Side-chain replacements in a minibinder against a ROK family protein

A phenylalanine on a strand of the target, a ROK family protein, offered its ring to both a loop and a helix of a 65-residue minibinder. The structures described here came from modeling, so every effect on binding is a prediction and none was measured.

Target sequence: MNARRLVAVAGEGNETASALLDRYARNVSVGIANLQQTMAPNFFILHGDVVGGGPVMTEAIDRHVRQLVPTRPGGEVEIVAGDAEDVAALRGAAGLVLSEALQFAV

Starting binder: HPFPFIILFPNKEERDEYKRLKKLAKEGDEKAKKALGKLLARKKKEAAGFNIIMQKIMNIAMKNQ

Co-folded model of the target and the binder:
Amino acid sequence: MNARRLVAVAGEGNETASALLDRYARNVSVGIANLQQTMAPNFFILHGDVVGGGPVMTEAIDRHVRQLVPTRPGGEVEIVAGDAEDVAALRGAAGLVLSEALQFAV
Amino acid sequence: HPFPFIILFPNKEERDEYKRLKKLAKEGDEKAKKALGKLLARKKKEAAGFNIIMQKIMNIAMKNQ
């Protein structure tokens, strides 16, 4: 089951899908929280299947990150999903490099 | 559900440039599209090492749950 479908089924009121969505978002948020605490980048772009979950998914991840990361001076954490424009731009850059177009992964 | 690939912009200047280029690219600016692609490709390469480790650890943990 991909993130797009998971969000859709959870939105229909399915409790198992809602629990899986929350668990996945929490697992992603643990990784983000660790990066934030070690590197303090304050800005995260997520790529991969997670993008299919749209705003529902990114909002769930943001909620969990806010619970895991203590309040600190220095700024807010911003979490966004890479979208179709980012993918298109990456594919264009790969096409400018010899032989990389066949190796490009989505 | 695999753990995502994460791109970081610790440098605020590069973060602001990403946002600027993305806006221009959506408006059809071809120079911005090329610059955005180059920026993302570089940041993806810079992030590859930690993403490989992160994905291995997190995907195992999530699969075992």

That ring belonged to target Phe43. Nearby, binder Phe5 and Ile7 made backbone hydrogen bonds with target His47 and Ile45, pairing strand with strand. The binder's N-terminal loop lay against target Tyr24 and Val28, its first helix reached the acidic Glu78, Asp83, Glu85 and Asp86, and its second crossed the target's helices. Each variant carried one replacement in the current lead, the best design up to that point.

Variant 1. F5I was predicted to bind more weakly than the starting design, which remained the lead. Isoleucine kept the binder strand's backbone hydrogen bond to target His47 and added packing against that residue. Elsewhere, binder Pro10 left target Pro41, binder Met54 left target Leu35, and binder Met58 moved from target Val30 to Tyr24, Asn27 and Val28. The ring may have helped seat the binder as a whole.

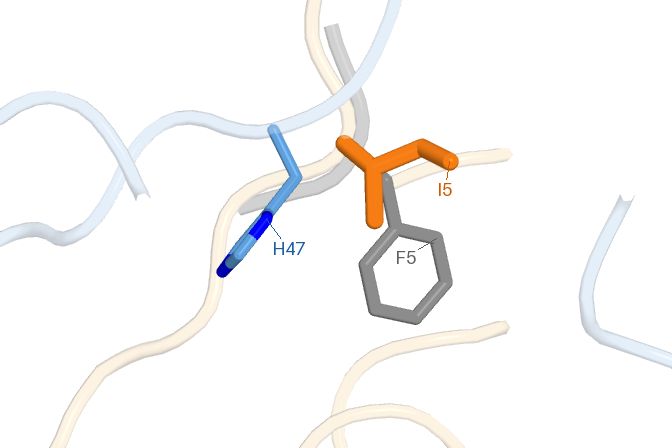
F5I beside target His47, with the old side chain in gray, the new one in orange and the target in blue. Throughout, dashed lines are the polar contacts of just the one model drawn; the text counts only contacts that most of the models share.

Variant 2. K26R left predicted affinity essentially unchanged and was not kept. In the binder's first helix, lysine had rested against target Glu85. Arginine did too and formed salt bridges with target Asp83 and Glu85, while binder Ala25 lost its Glu85 contact. Exposed ion pairs compete with water, which may explain why they added so little.

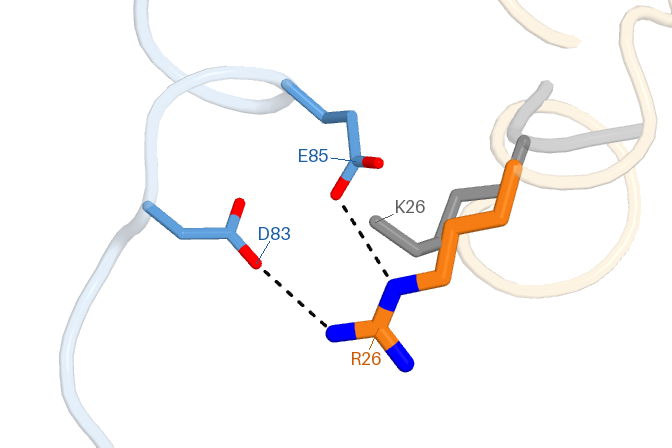
R26 of the K26R variant with target Asp83 and Glu85.

Variant 3. R15K scored about level with the current lead, which stood. Lysine in the first helix still lay against target Phe43 but lacked arginine's hydrogen bond to the backbone of target Pro41. Binder Pro10 also lost touch with Pro41. Both contacts appeared dispensable.

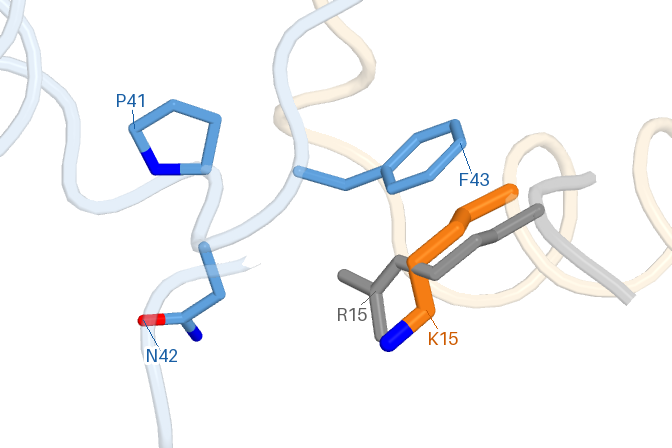
R15K near target Pro41, Asn42 and Phe43.

Variant 4. G37F was about as likely to bind, by the model, and was set aside. Glycine in the second helix had only grazed target Ala89, Leu90 and Ala93, whereas phenylalanine settled against target Ala89 and Phe104. Binder Ile7 and Lys44 gained target Leu90, and binder Leu40 took over from Leu36 at target Ala89. There was room for a ring, but filling it brought no evident benefit.

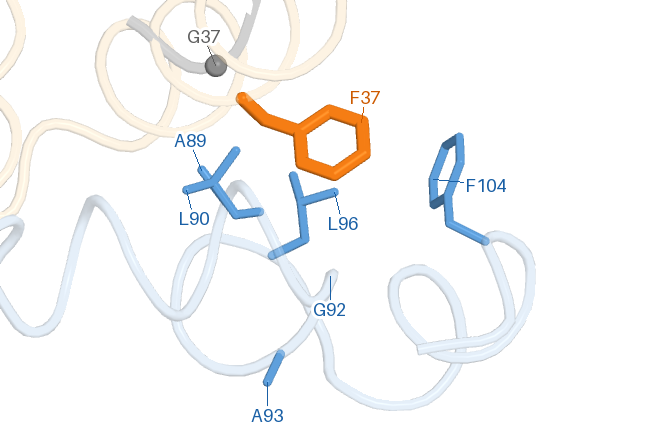
G37F among target Ala89, Leu90, Ala93 and Phe104.

Variant 5. I7L was expected to have little effect on affinity and was not adopted. Leucine preserved the strand's backbone bond to target Ile45 and its packing on target His47, but lost side-chain contact with Ile45. Binder Lys44 reached target Phe104, while several other packing contacts lapsed. With the strands still paired, either isomer seemed to serve.

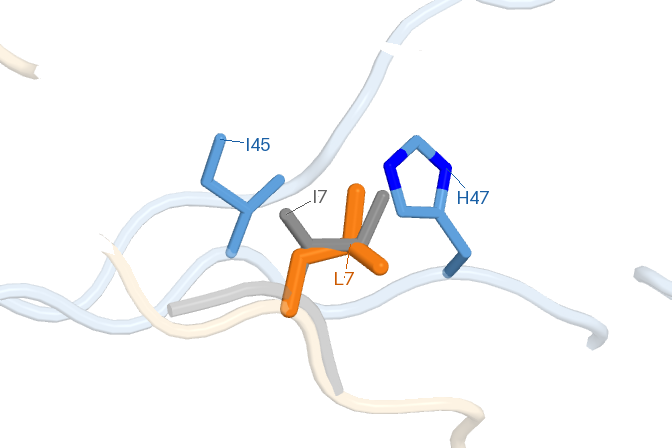
I7L alongside target Ile45 and His47.

Variant 6. F5L was inferior by the score and was dropped. Like isoleucine, leucine retained the backbone bond to target His47 and packed against it, with the same changes at binder Pro10, Met54 and Met58. Two differently branched side chains giving one result suggested that the cost lay in losing the larger, flat ring.

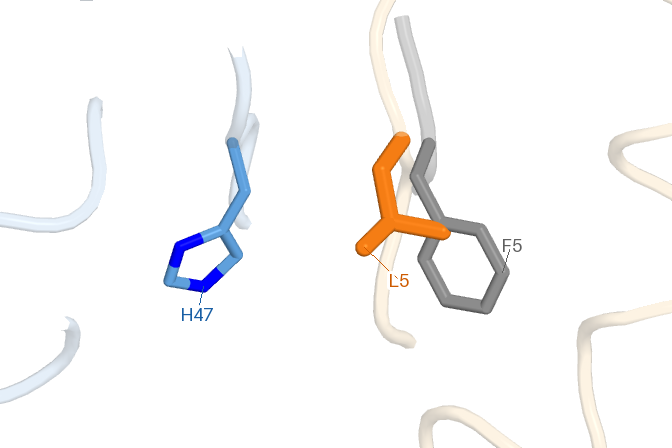
F5L next to target His47.

Variant 7. With K19R, predicted affinity held steady, and the lead kept its lysine. Both residues reached from the first helix to lie against target Phe43 and form a salt bridge with target Glu78. Each has a hydrocarbon stem for the ring and a positive tip for the carboxylate, which probably made them interchangeable.

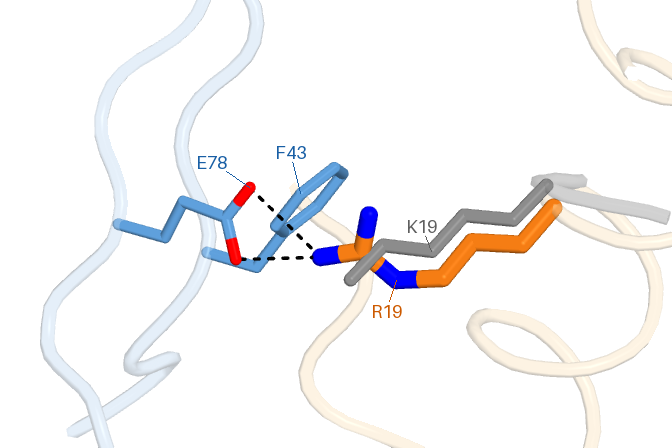
K19R with target Phe43 and Glu78.

Variant 8. Y18A was less likely to bind, by the model, and was discarded. Tyrosine in the first helix had covered target Phe43, Ile45 and Asp86 and hydrogen-bonded to Asp86. With alanine, the binder could not be placed reliably, so its new contacts were unknown. A methyl group presumably left too much of this hydrophobic patch uncovered.

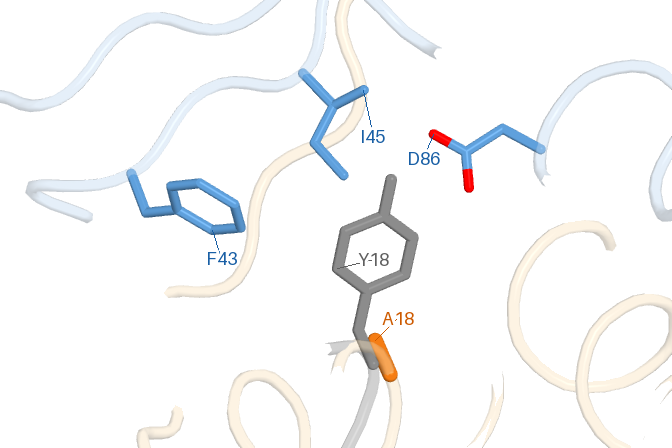
Y18A and target Phe43, Ile45 and Asp86.

Variant 9. F3M was expected to reduce affinity, so phenylalanine stayed. From the N-terminal loop, its ring had rested on target Val28 and Gly31, where glycine leaves a flat opening on the helix. Methionine found no lasting contact, binder Pro4 lost target Leu46, and binder Met58 lost target Val30. A rigid ring probably suited this shallow surface better than a flexible chain.

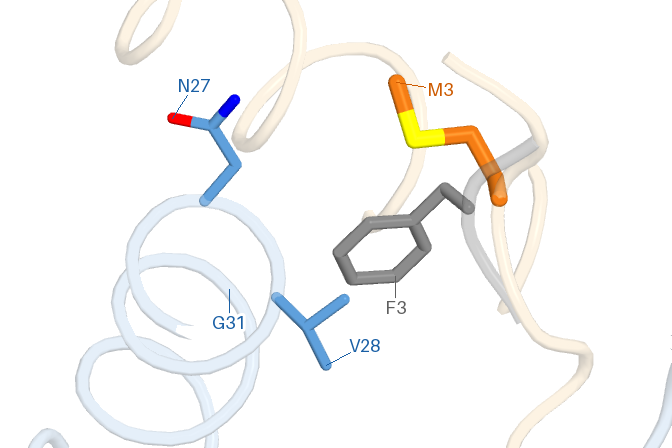
F3M by target Asn27, Val28 and Gly31.

Variant 10. A25V made no appreciable difference to predicted affinity and was not retained. Valine in the first helix touched target Glu85 as alanine had, and binder Lys22 gained a salt bridge to that glutamate. Extra hydrocarbon seemed to have little to offer a charged neighbor.

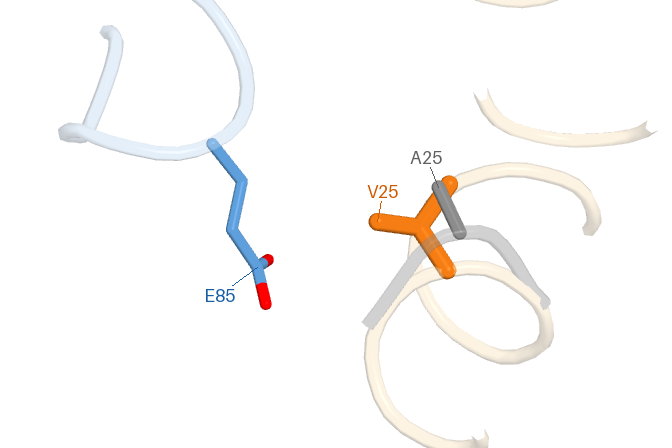
A25V opposite target Glu85.

Variant 11. L8I was predicted to bind more tightly and became the current lead. Just past the binder's strand, isoleucine packed against target Met39, Pro41 and Phe44, the same partners leucine had, while binder Pro4 lost target Leu46. These contacts did not explain the gain. Branching near the backbone favors an extended chain and may have steadied this segment.

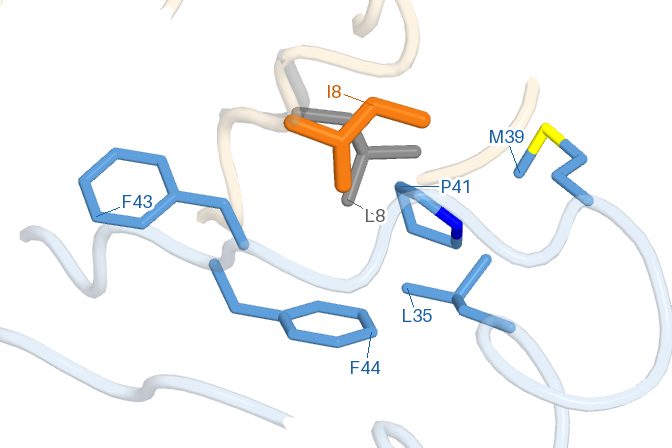
L8I amid target Leu35, Met39, Pro41 and Phe44.

Variant 12. A25I was predicted to bind about as tightly as the new lead and was not kept. The larger side chain only brushed target Glu85. Binder Lys22 traded packing on Glu85 for a salt bridge, and binder Lys26 lost target Asp83 and Glu85. As with valine, this polar region seemed indifferent to added bulk.

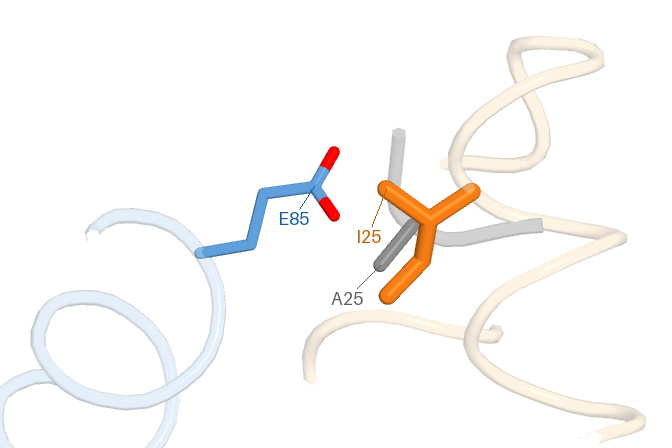
A25I near target Glu85.

Variant 13. Predicted affinity decreased sharply with P4H, and the lead was unchanged. Proline in the N-terminal loop had nestled against target Val28 and Val50, whereas histidine merely skimmed target His47 and Gly48. Binder His1 lost its hold on target Met1 and Tyr24, and binder Phe3 left target Val28, despite some new packing by binder Phe5 and Met58. Proline likely both filled a nonpolar niche and shaped the loop.

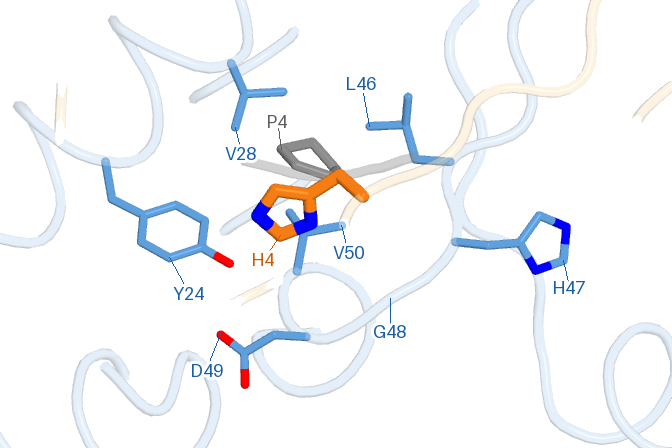
P4H with target Val28, His47, Gly48 and Val50.

Variant 14. P10F was superior by the score and took over as lead. Proline, in the loop after the strand, had touched target Pro41. Phenylalanine packed on target Phe43 and Ile45 and made a backbone hydrogen bond with Phe43. The binder also shifted: its Phe3 met target Met1, Asn2 and Ala3, while its His1 and Pro2 lost their hydrogen bonds to target Met1 and Tyr24. Release from proline's backbone constraint may have helped, but the movement obscured the cause.

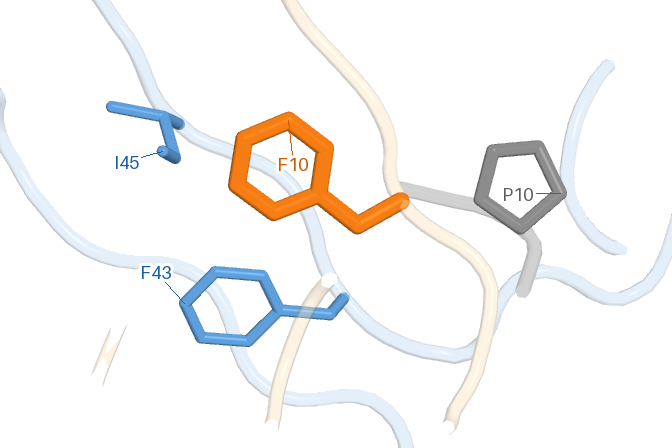
P10F with target Phe43 and Ile45, the old binder superimposed on the new pose.

Variant 15. Y18F was expected to leave affinity much the same, and tyrosine was retained. Phenylalanine kept the packing on target Phe43, Ile45 and Asp86 but could not hydrogen-bond to Asp86. Taken with the alanine variant, this pointed to the ring as the useful part and the hydroxyl as optional.

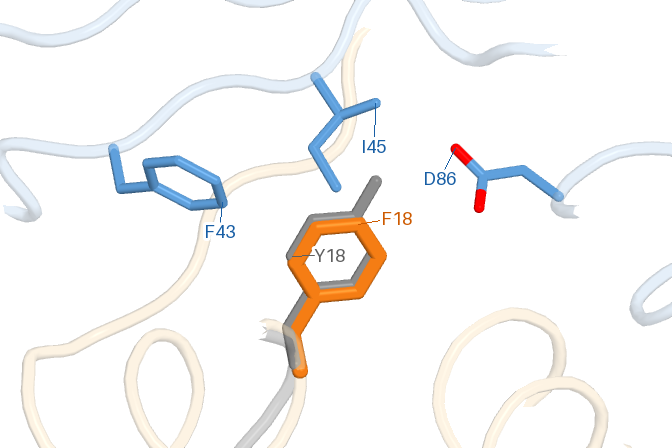
Y18F against target Phe43, Ile45 and Asp86.

Variant 16. Q65E was neither more nor less likely to bind, by the model, and was passed over. The binder's last residue still lay against target Arg23, exchanging a backbone hydrogen bond for a salt bridge, and binder Ile7 gained target Leu46. The charges matched, but a presumably mobile terminus may have gained little from pairing them.

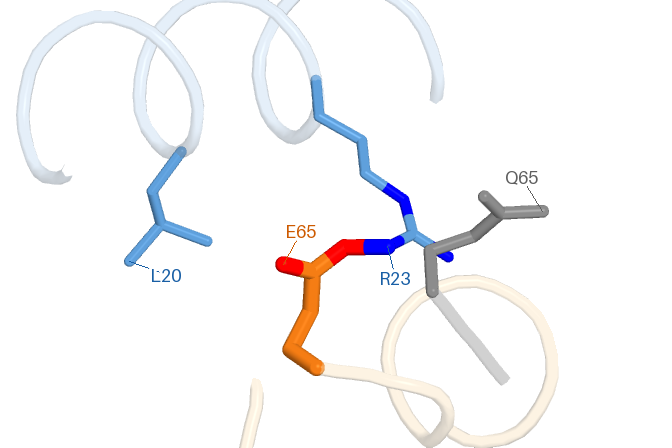
Q65E near target Leu20 and Arg23, with the old binder overlaid on the new pose.

Variant 17. Predicted affinity increased with F10H, which became the current lead. Histidine gave up phenylalanine's contacts with target Phe43 and Ile45 and made no persistent ones of its own. The pose shifted again: binder His1 regained target Met1 and Tyr24 and packed on Leu6, while binder Phe3 left the target's N-terminus. Position 10 therefore seemed to act indirectly, perhaps through loop shape, and local contacts did not explain histidine's advantage.

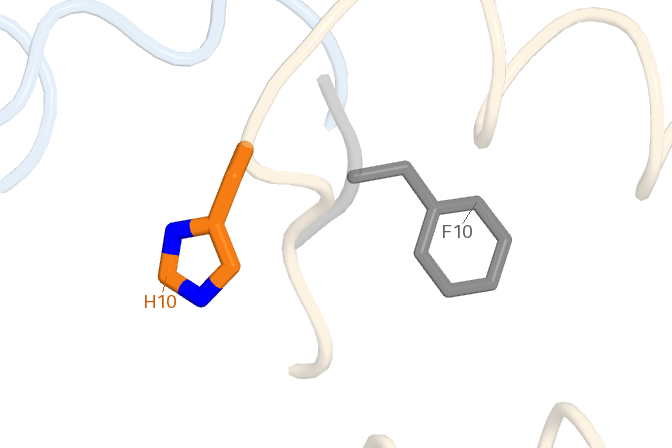
F10H, with the old binder overlaid on the new pose and no target residue near enough to draw.

Variant 18. P4D was predicted to bind far more weakly and was rejected. Aspartate made a backbone hydrogen bond with target His47 and touched Gly48, but abandoned target Val28 and Val50. Binder Pro2 picked up target Tyr24, Val28 and Asp49, while binder His1 lost target Met1, Leu6 and Tyr24. As with histidine here, a polar residue apparently could supply neither proline's nonpolar fit nor its rigidity.

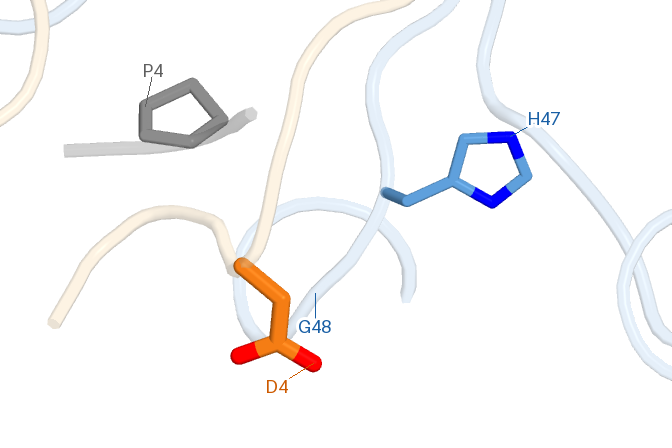
P4D beside target His47 and Gly48.

Variant 19. K19Y was expected to reduce affinity and was not carried forward. Tyrosine still packed on target Phe43, but met target Glu78 through packing and a hydrogen bond instead of a salt bridge. Binder Arg15 formed its own bridge to Glu78, and binder Lys22 lost packing on target Glu85. Since arginine had been tolerated, position 19 appeared to favor a flexible, positive side chain.

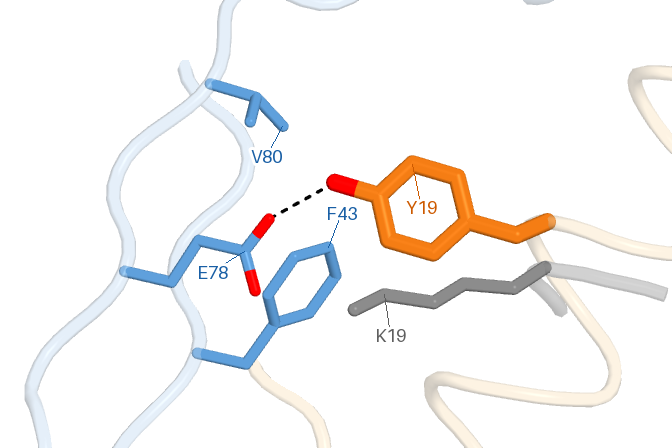
K19Y with target Phe43, Glu78 and Val80.

The best design overall was variant 17, carrying L8I and P10H, the latter reached by way of phenylalanine. It was far superior to the start by the score, and its interface was modeled with confidence.

Final binder: HPFPFIIIFHNKEERDEYKRLKKLAKEGDEKAKKALGKLLARKKKEAAGFNIIMQKIMNIAMKNQ

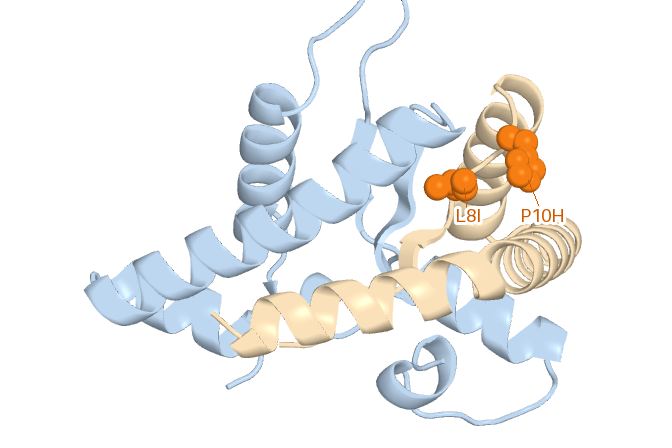
The final complex, with the target in pale blue, the binder in pale orange and the side chains that differ from the start as orange spheres.

Against this target, the predictions favored a paired strand flanked by well-fitted hydrophobic side chains. Binder positions 5 and 7 supplied the backbone bonds to target His47 and Ile45. Position 5 preferred phenylalanine, which in the final model also reached target Phe104 and Val106, while position 7 accepted isoleucine or leucine. Position 8 favored isoleucine against target Met39, Pro41 and Phe44, and position 10 did best with histidine, even without a direct contact.

In the binder's N-terminal loop, the model favored phenylalanine at position 3 over target Val28 and Gly31, and proline at position 4 against target Val28 and Val50. The first helix wanted an aromatic ring at position 18 over target Phe43 and Ile45, and lysine or arginine at position 19 for target Glu78. Extra bulk at binder positions 25 and 37, or new salt bridges from 26 and 65, brought no predicted gain. The changes to avoid, by the model, were removing the rings at binder positions 3, 5 and 18, putting a neutral aromatic at 19 and, above all, exchanging Pro4 for a polar residue.